Q: The target is an NAD(+) diphosphatase from Bacillota.

Target sequence: MKYCSECGTKLIEKECGIDGLVPYCPTCKQFRFPMFNSAISTIIFNPTKDKILLIKQYGKDFNVLVAGYITKGENAKETLIREIKEEVNLNVVDYTYNDNEYYQPSNTLMHNYAVVVDSEDFKLTNEVDEAHWYSIEEARKEIKQGSLAHSFLERYLKKQH

Starting minibinder: NDDDFNFDEYYQEQFFEQFQRFFDSLDLDGLSDDDKIKLRRYLFQAFFERFQEELRKLLFPDIQ

Co-folded model of the target and the binder:
Amino acid sequence: MKYCSECGTKLIEKECGIDGLVPYCPTCKQFRFPMFNSAISTIIFNPTKDKILLIKQYGKDFNVLVAGYITKGENAKETLIREIKEEVNLNVVDYTYNDNEYYQPSNTLMHNYAVVVDSEDFKLTNEVDEAHWYSIEEARKEIKQGSLAHSFLERYLKKQH
Amino acid sequence: NDDDFNFDEYYQEQFFEQFQRFFDSLDLDGLSDDDKIKLRRYLFQAFFERFQEELRKLLFPDIQ
Repeated sequence: MKYCSECGTKLIEKECGIDGLVPYCPTCKQFRFPMFNSAISTIIFNPTKDKILLIKQYGKDFNVLVAGYITKGENAKETLIREIKEEVNLNVVDYTYNDNEYYQPSNTLMHNYAVVVDSEDFKLTNEVDEAHWYSIEEARKEIKQGSLAHSFLERYLKKQH
Repeated sequence: NDDDFNFDEYYQEQFFEQFQRFFDSLDLDGLSDDDKIKLRRYLFQAFFERFQEELRKLLFPDIQ
């Protein structure tokens, strides 16, 4: 970030020992290390692992993954359990880390997980417009093509060969 | 190139420019330099957390 998160003064670069040049607030007289958001996204498998849940949100007519920001003090495991419960009312029984990617336009590091839930019987909440189970091959086609969600799905499936 | 546009940076710049204009508009005669800094921090924090929350909501749908 180019500005101090405490007072809004434009940062300068200043030597900080072995760290080299680091953003510094001349008003606060303090170093301000770069910050970014953390989030998770989840490839949700049914109990038999032959179907993937995709959702539509925010009035958009394309399919994506259940995802959310990691809030302060929360581990990624806690986040993925909470978001899946909040958005589709399902319970996680297993999870595996897949991959991560920094998404520059929103200054967010997305961590992707493959998860298994205990039931196919989701219940939509106000946060989700639609949800549908797809076979794995259908999910590859129905997910928003060229998206980060699509990229994570393909990365995961490639690892399973 | 709209695909490479940094929306986070764009909205951050808009927020900080508006905050600087707002702070510059205040009549701070009679405050010590230390009190000006304290006031700046207080006013900035009053707006910044809400701005960050709204910006995260605005940009989240596009991450995926």

A: All structures and binding outcomes here are computed predictions, not measurements.

Q: The first mutant is F16L/F48L/R56K. In the binder's first helix, Phe16 rests against target Met1, Tyr3 and Gly8. In its second, Phe48 meets target Ser5, while Arg56 lies against target Asn37 and Tyr69. What happens?

A: Predicted binding is much weaker, and the mutant cannot be placed reliably. Losing aromatic surface and arginine's broad tip may be too much at once, but the effects cannot be separated.

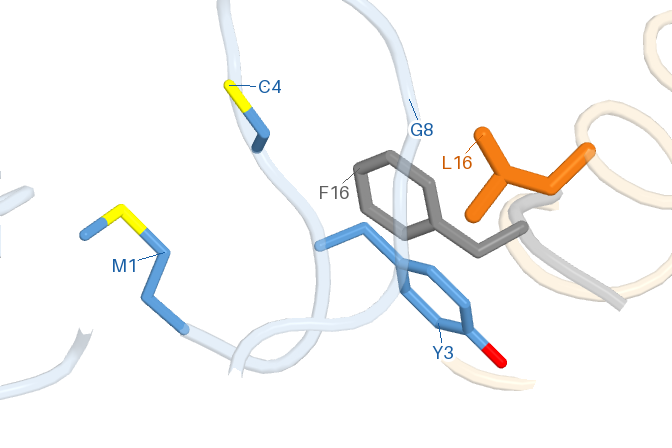
F16L near target Met1, Tyr3, Cys4 and Gly8, with the old side chain gray, the new one orange and target residues blue. In every panel, a dashed line is a polar contact in that particular model; some don't hold up in repeat predictions, and the text doesn't count them.

Q: What about N6S/Q64K? Loop residue Asn6 grazes target Gln104 and Pro105. Terminal Gln64 sits against target Val64, Leu65 and Ala149, with hydrogen bonds to Leu65, Ser147 and Leu148.

A: Predicted binding is far weaker, again without a trustworthy placement. Gln64 has more to lose, and lysine cannot accept hydrogen bonds as its amide does, so Q64K is the likelier cause.

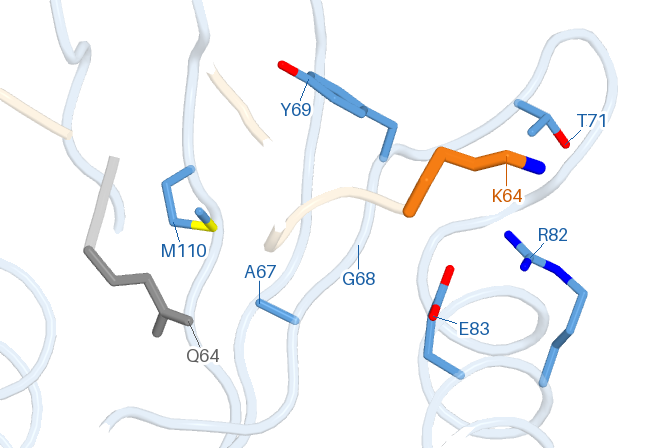
Q64K, laid onto the earlier design's pose, near target Ala67, Gly68, Tyr69, Arg82 and Glu83.

Q: Q45W/F48I alters the second helix, where Gln45 hydrogen-bonds to the backbone of target Ser5 and Glu6, and Phe48 touches Ser5. How does it fare?

A: It gives much weaker predicted binding and an uncertain position on the target. Bulky tryptophan may not fit where a slim amide reaches the backbone, and isoleucine may not replace the flat ring.

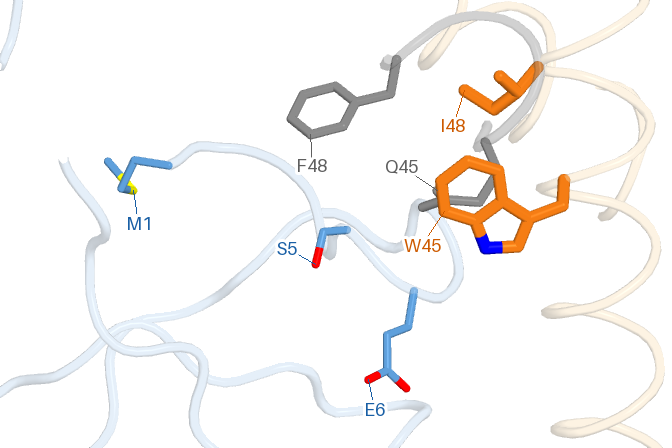
Q45W and F48I with target Met1, Ser5 and Glu6.

Q: R41N/Q52N is in the same helix. Arg41 forms a salt bridge with target Glu6 and leans on Cys28, close to the like-charged Arg32. Gln52 has no lasting contact.

A: Predicted binding becomes much weaker. Asn41 only brushes target Cys7. The binder gains some contacts near its N-terminus, but Glu9 loses its salt bridge with target Lys2, and Ile37 leaves target Thr27. Arginine's reach and charge probably outweigh any repulsion from Arg32.

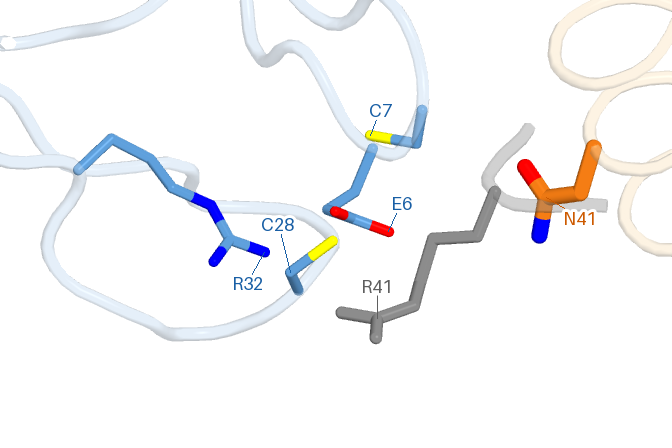
R41N with target Glu6, Cys7, Cys28 and Arg32.

Q: And F16V/P61N? Phe16 covers target Met1, Tyr3 and Gly8, while Pro61, late in the second helix, touches target Tyr58.

A: Predicted binding is weaker. Val16 keeps only Tyr3, while Asn61 meets target Tyr58 and Phe62. The Glu9 salt bridge also goes. Valine may be too small for this patch, though losing proline's rigidity could contribute.

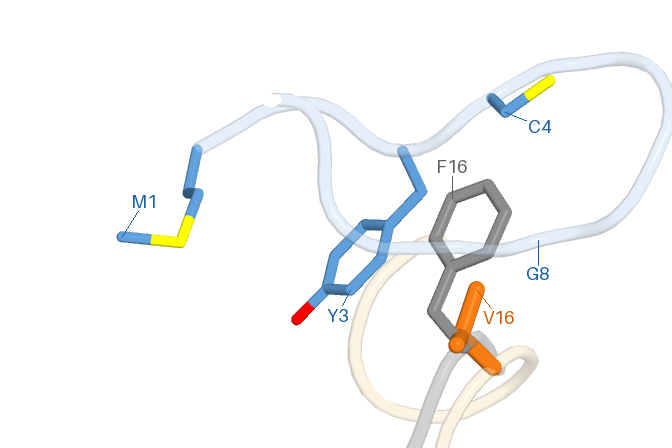
F16V with target Met1, Tyr3, Cys4 and Gly8.

Q: Next is F7Y/D62M. Phe7, in the first helix, skims target Pro105. Asp62, in the second, hydrogen-bonds through its backbone to target Tyr103.

A: Predicted binding is stronger, and this mutant replaces the starting design as the incumbent. Tyr7 settles against Pro105 and makes a backbone-to-backbone hydrogen bond with it, while Met62 keeps the Tyr103 bond. Aromatic rings pair well with proline, which may explain the gain, but neither change is tested alone.

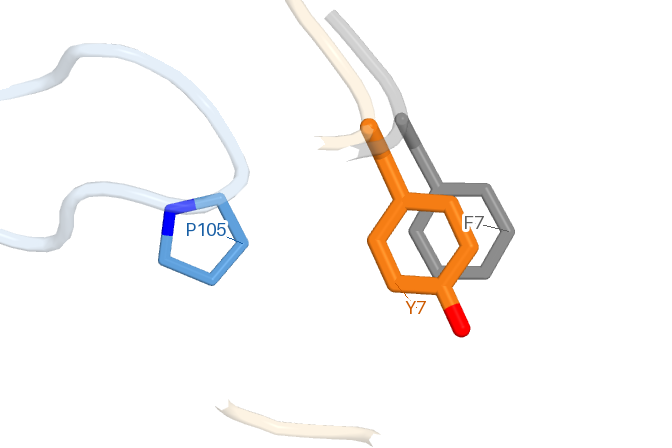
F7Y beside target Pro105.

Q: What does E13D/F44H do? Glu13, in the first helix, only grazes target Lys2 and Tyr3 in the incumbent. Phe44, in the second, lies across target Ser5, Glu6, Cys7 and Gly8.

A: The result is much weaker predicted binding. Asp13 gains a salt bridge with Lys2, and His44 hydrogen-bonds to the backbone of target Cys4 and Ser5 while still touching Glu6 through Gly8. These new polar contacts apparently do not make up for phenylalanine's larger nonpolar face.

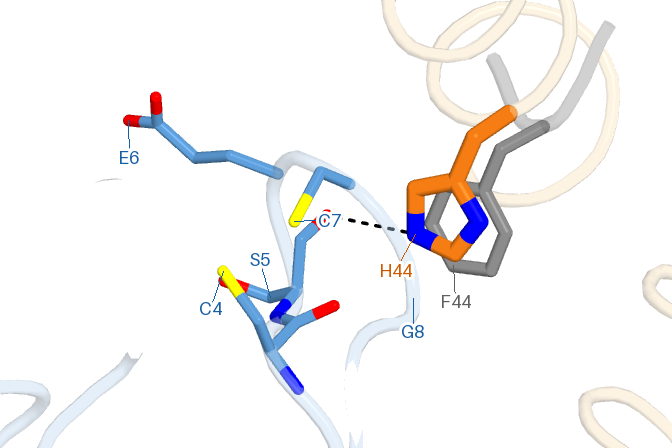
F44H with target Cys4 through Gly8.

Q: Now Q12V/R56K. Gln12, in the first helix, just reaches target Met1. Arg56 lies against target Asn37 and Tyr69, its backbone bonded to the latter.

A: Predicted binding is weaker than the incumbent's. Val12 sits against Met1, but Lys56 keeps only the nonpolar contact with Tyr69, and Phe60 loses target Met110. Both mutants with R56K fare poorly, suggesting that arginine's shape matters beyond its charge.

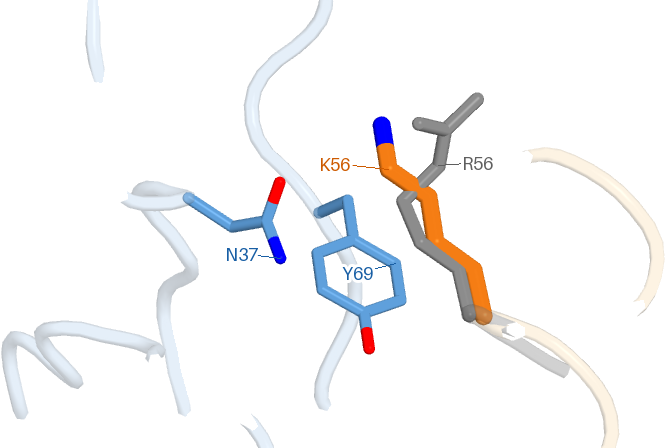
R56K with target Asn37 and Tyr69.

Q: How about D8T/Q12Y/M62I? Asp8, in the first helix, bonds backbone to backbone with target Pro105 and touches Ser106 and Asn107. Gln12 brushes target Met1, and Met62's backbone bonds to target Tyr103.

A: Predicted binding is far weaker. Each new residue adds contact: Thr8 another bond to Pro105, Tyr12 a closer fit to Met1, and Ile62 a resting place on Tyr103. Yet Tyr7 and Arg56 lose their backbone bonds, and Ile63 leaves target Thr108. The beta-branched threonine and isoleucine may strain the helices.

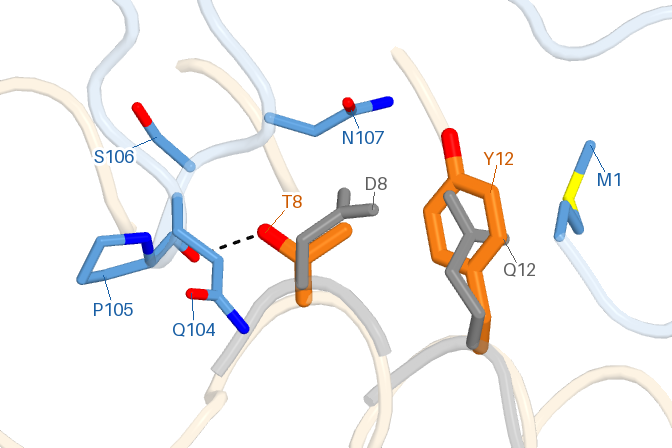
D8T and Q12Y with target Met1 and Gln104 through Asn107.

Q: In F5I/Q45L, loop residue Phe5 is only in fleeting contact with target Pro105, while Gln45 bonds to the backbone of target Ser5 and Glu6. What follows?

A: Weaker predicted binding. Ile5 stays marginal, and Leu45 touches Glu6 but has no side-chain group for hydrogen bonding. Together with the Q45W mutant, this suggests that the exposed target backbone prefers a slim polar partner.

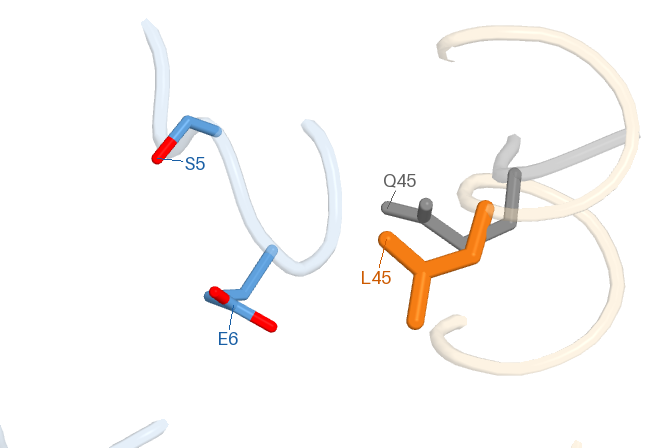
Q45L with target Ser5 and Glu6.

Q: Then comes E13D/F16H/I37V. Glu13 grazes target Lys2 and Tyr3, Phe16 covers target Met1, Tyr3 and Gly8, and Ile37, in the second helix, touches target Thr27.

A: Predicted binding is stronger, making this the incumbent, with Tyr7 and Met62 carried along. Asp13 forms a salt bridge with Lys2 and hydrogen-bonds to Tyr3. His16 keeps Tyr3 and Gly8, and Val37 keeps Thr27. The shorter acid may be better positioned, and histidine retains the flat ring that leucine and valine lack, though no change can be credited alone. E13D's presence here also points to F44H as the earlier liability.

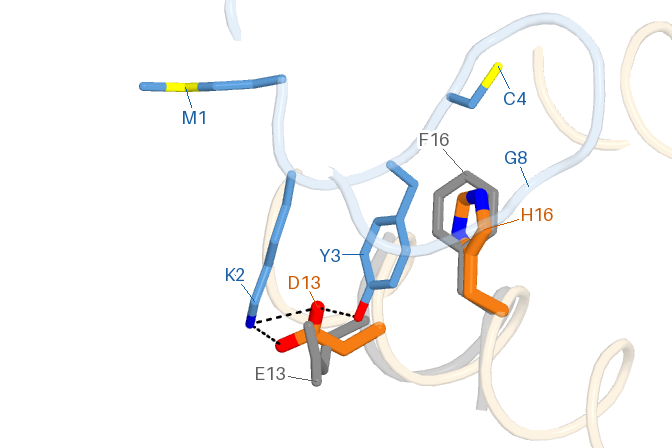
F16H and E13D with target Met1, Lys2, Tyr3, Cys4 and Gly8.

Q: What of N6W/R41W? Asn6 skims target Gln104 and Pro105. In the incumbent, Arg41 leans on target Cys28, near Arg32.

A: Predicted binding ends up much weaker. Trp6 meets Gln104, and Trp41 touches and hydrogen-bonds to target Glu6 but leaves Cys28. As with R41N, a long, positive side chain may be missed, although both mutants altering Asn6 also do badly.

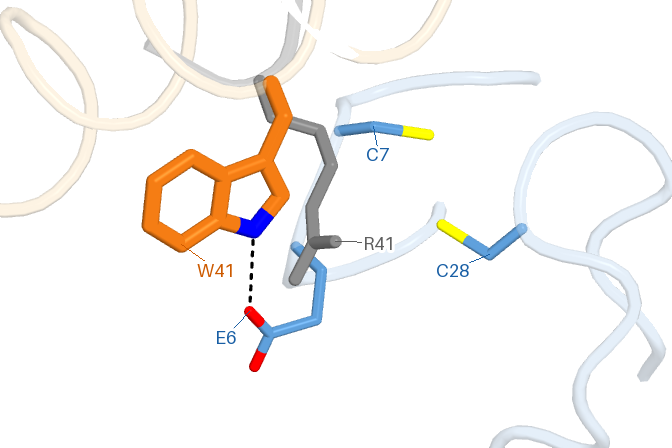
R41W with target Glu6, Cys7 and Cys28.

Q: F44M/P61A replaces the ring spanning target Ser5 through Gly8 and the proline against target Tyr58. How does it compare?

A: Its predicted binding is far weaker. Met44 loses Ser5, while Ala61 still touches Tyr58. Binder Glu9 loses its salt bridge, Asp13 its bond to target Tyr3, and Arg56 its contact with target Asn37. Like histidine, methionine may cover this loop less well than phenylalanine, but P61A could share the blame.

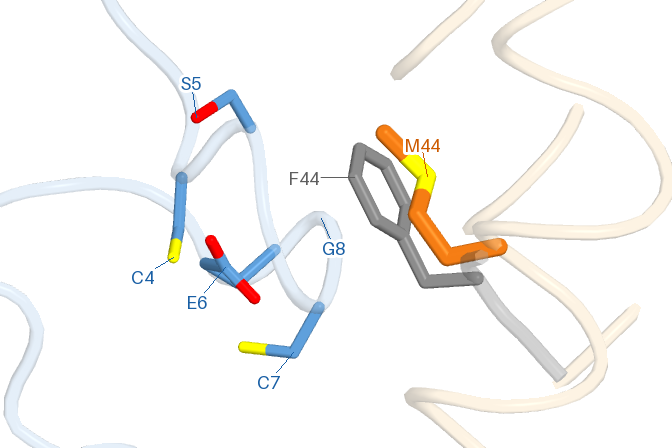
F44M with target Cys4 through Gly8.

Q: And E9K/P61A? Glu9, in the first helix, pairs with target Lys2, and Pro61 rests on target Tyr58.

A: Much weaker binding is predicted. Lys9 finds no stable partner, as expected when a positive charge faces another lysine. Ala61 keeps Tyr58, but Arg56 leaves target Asn37 and Gln64 loses its bond to target Leu148. Every mutant lacking Pro61 falls behind, so its ring may help shape the binder's tail.

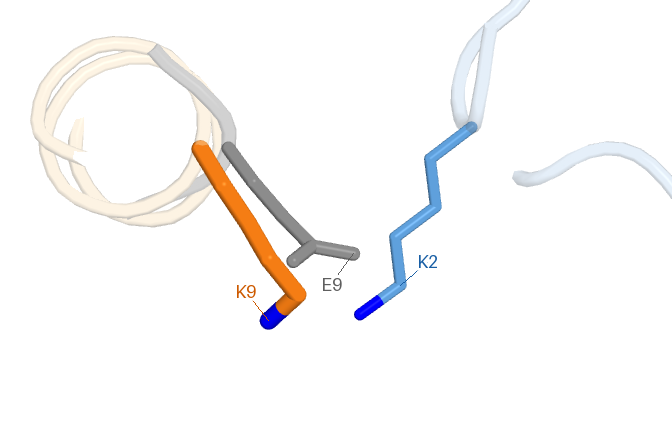
E9K beside target Lys2.

Q: Consider Q12D/F60P/I63L. Gln12 now brushes target Tyr3. Near the end of the second helix, Phe60 lies over target Ala67, Gly68 and Tyr69, and Ile63 nestles among target Tyr69, Tyr103, Ser106, Thr108 and Met110.

A: Predicted binding is much weaker. Asp12 remains peripheral. Pro60 meets target Tyr58 instead, and Leu63 moves onto Ala67 and Gly68, keeping Tyr69 and Met110. Tyr7 and Asp8 lose their bonds to target Pro105. Proline probably reshapes the tail, leaving leucine to fill the space vacated by the ring.

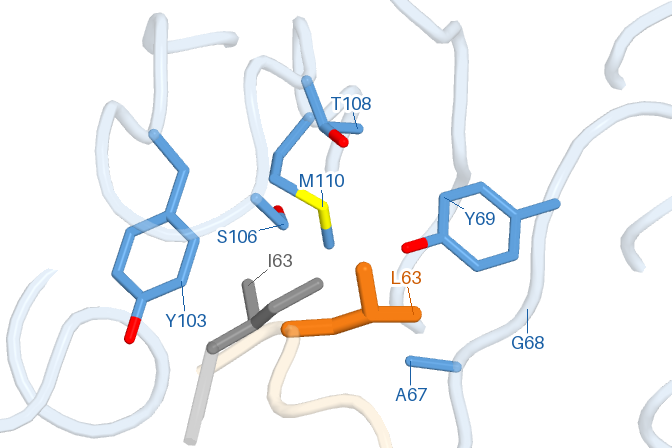
I63L with target Ala67, Gly68, Tyr69, Tyr103, Ser106, Thr108 and Met110.

Q: What happens with D3F/R56V/I63N? Loop residue Asp3 grazes target Tyr103 and Pro105, Arg56 lies against target Asn37 and Tyr69, and Ile63 fills the site around target Tyr103 and Met110.

A: Predicted binding is far weaker, and the binder shifts position. None of the new residues holds a lasting contact, and the bonds to Pro105 disappear. Valine likely lacks the reach, while polar asparagine poorly suits a largely nonpolar site.

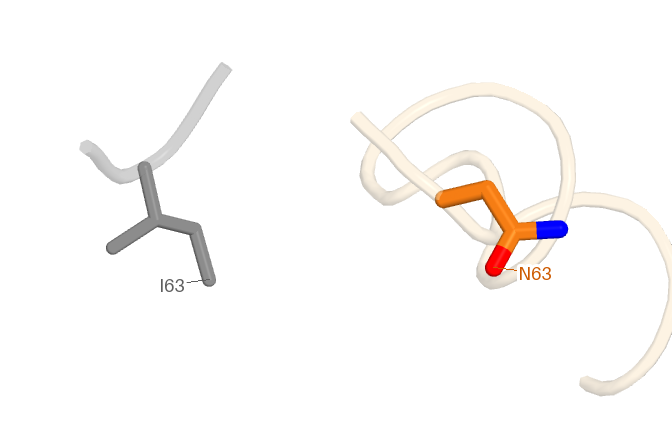
I63N, with the old binder laid onto the new pose and no target residue close enough to draw.

Q: Which design is best overall?

A: The incumbent, carrying F7Y/E13D/F16H/I37V/D62M. Its predicted binding is stronger than the starting design's, and its interface is modelled with confidence.

Final sequence: NDDDFNYDEYYQDQFHEQFQRFFDSLDLDGLSDDDKVKLRRYLFQAFFERFQEELRKLLFPMIQ

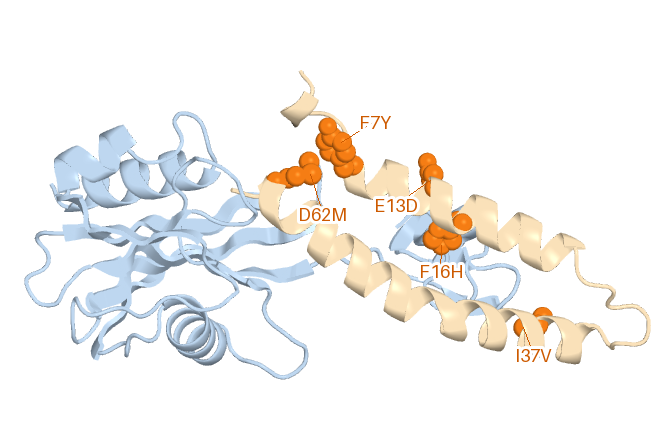
The final complex, with the target pale blue, the binder pale orange and the side chains that differ from the start as orange spheres.

Q: What does this target want from a binder?

A: The predictions favor gripping the target's N-terminal stretch with acidic binder residues at 9 and 13 facing target Lys2, and a flat ring at 16 against target Tyr3. Along the neighboring cysteine-rich loops, they favor keeping binder Arg40, Arg41, Phe44, Gln45 and Phe48.

Elsewhere, they favor binder Tyr7 and Asp8 against target Pro105, binder Arg56 and Phe60 against target Tyr69, and a tail with Pro61, a nonpolar Ile63 and a hydrogen-bonding Gln64.

They disfavor a positive charge at binder position 9, aliphatic residues at 16, 45 or 48, replacing Phe44 or the arginines at 41 and 56, proline at 60 and a polar residue at 63. Extra local contacts are no guarantee of stronger predicted binding, and because every mutant combines changes, each preference remains an inference.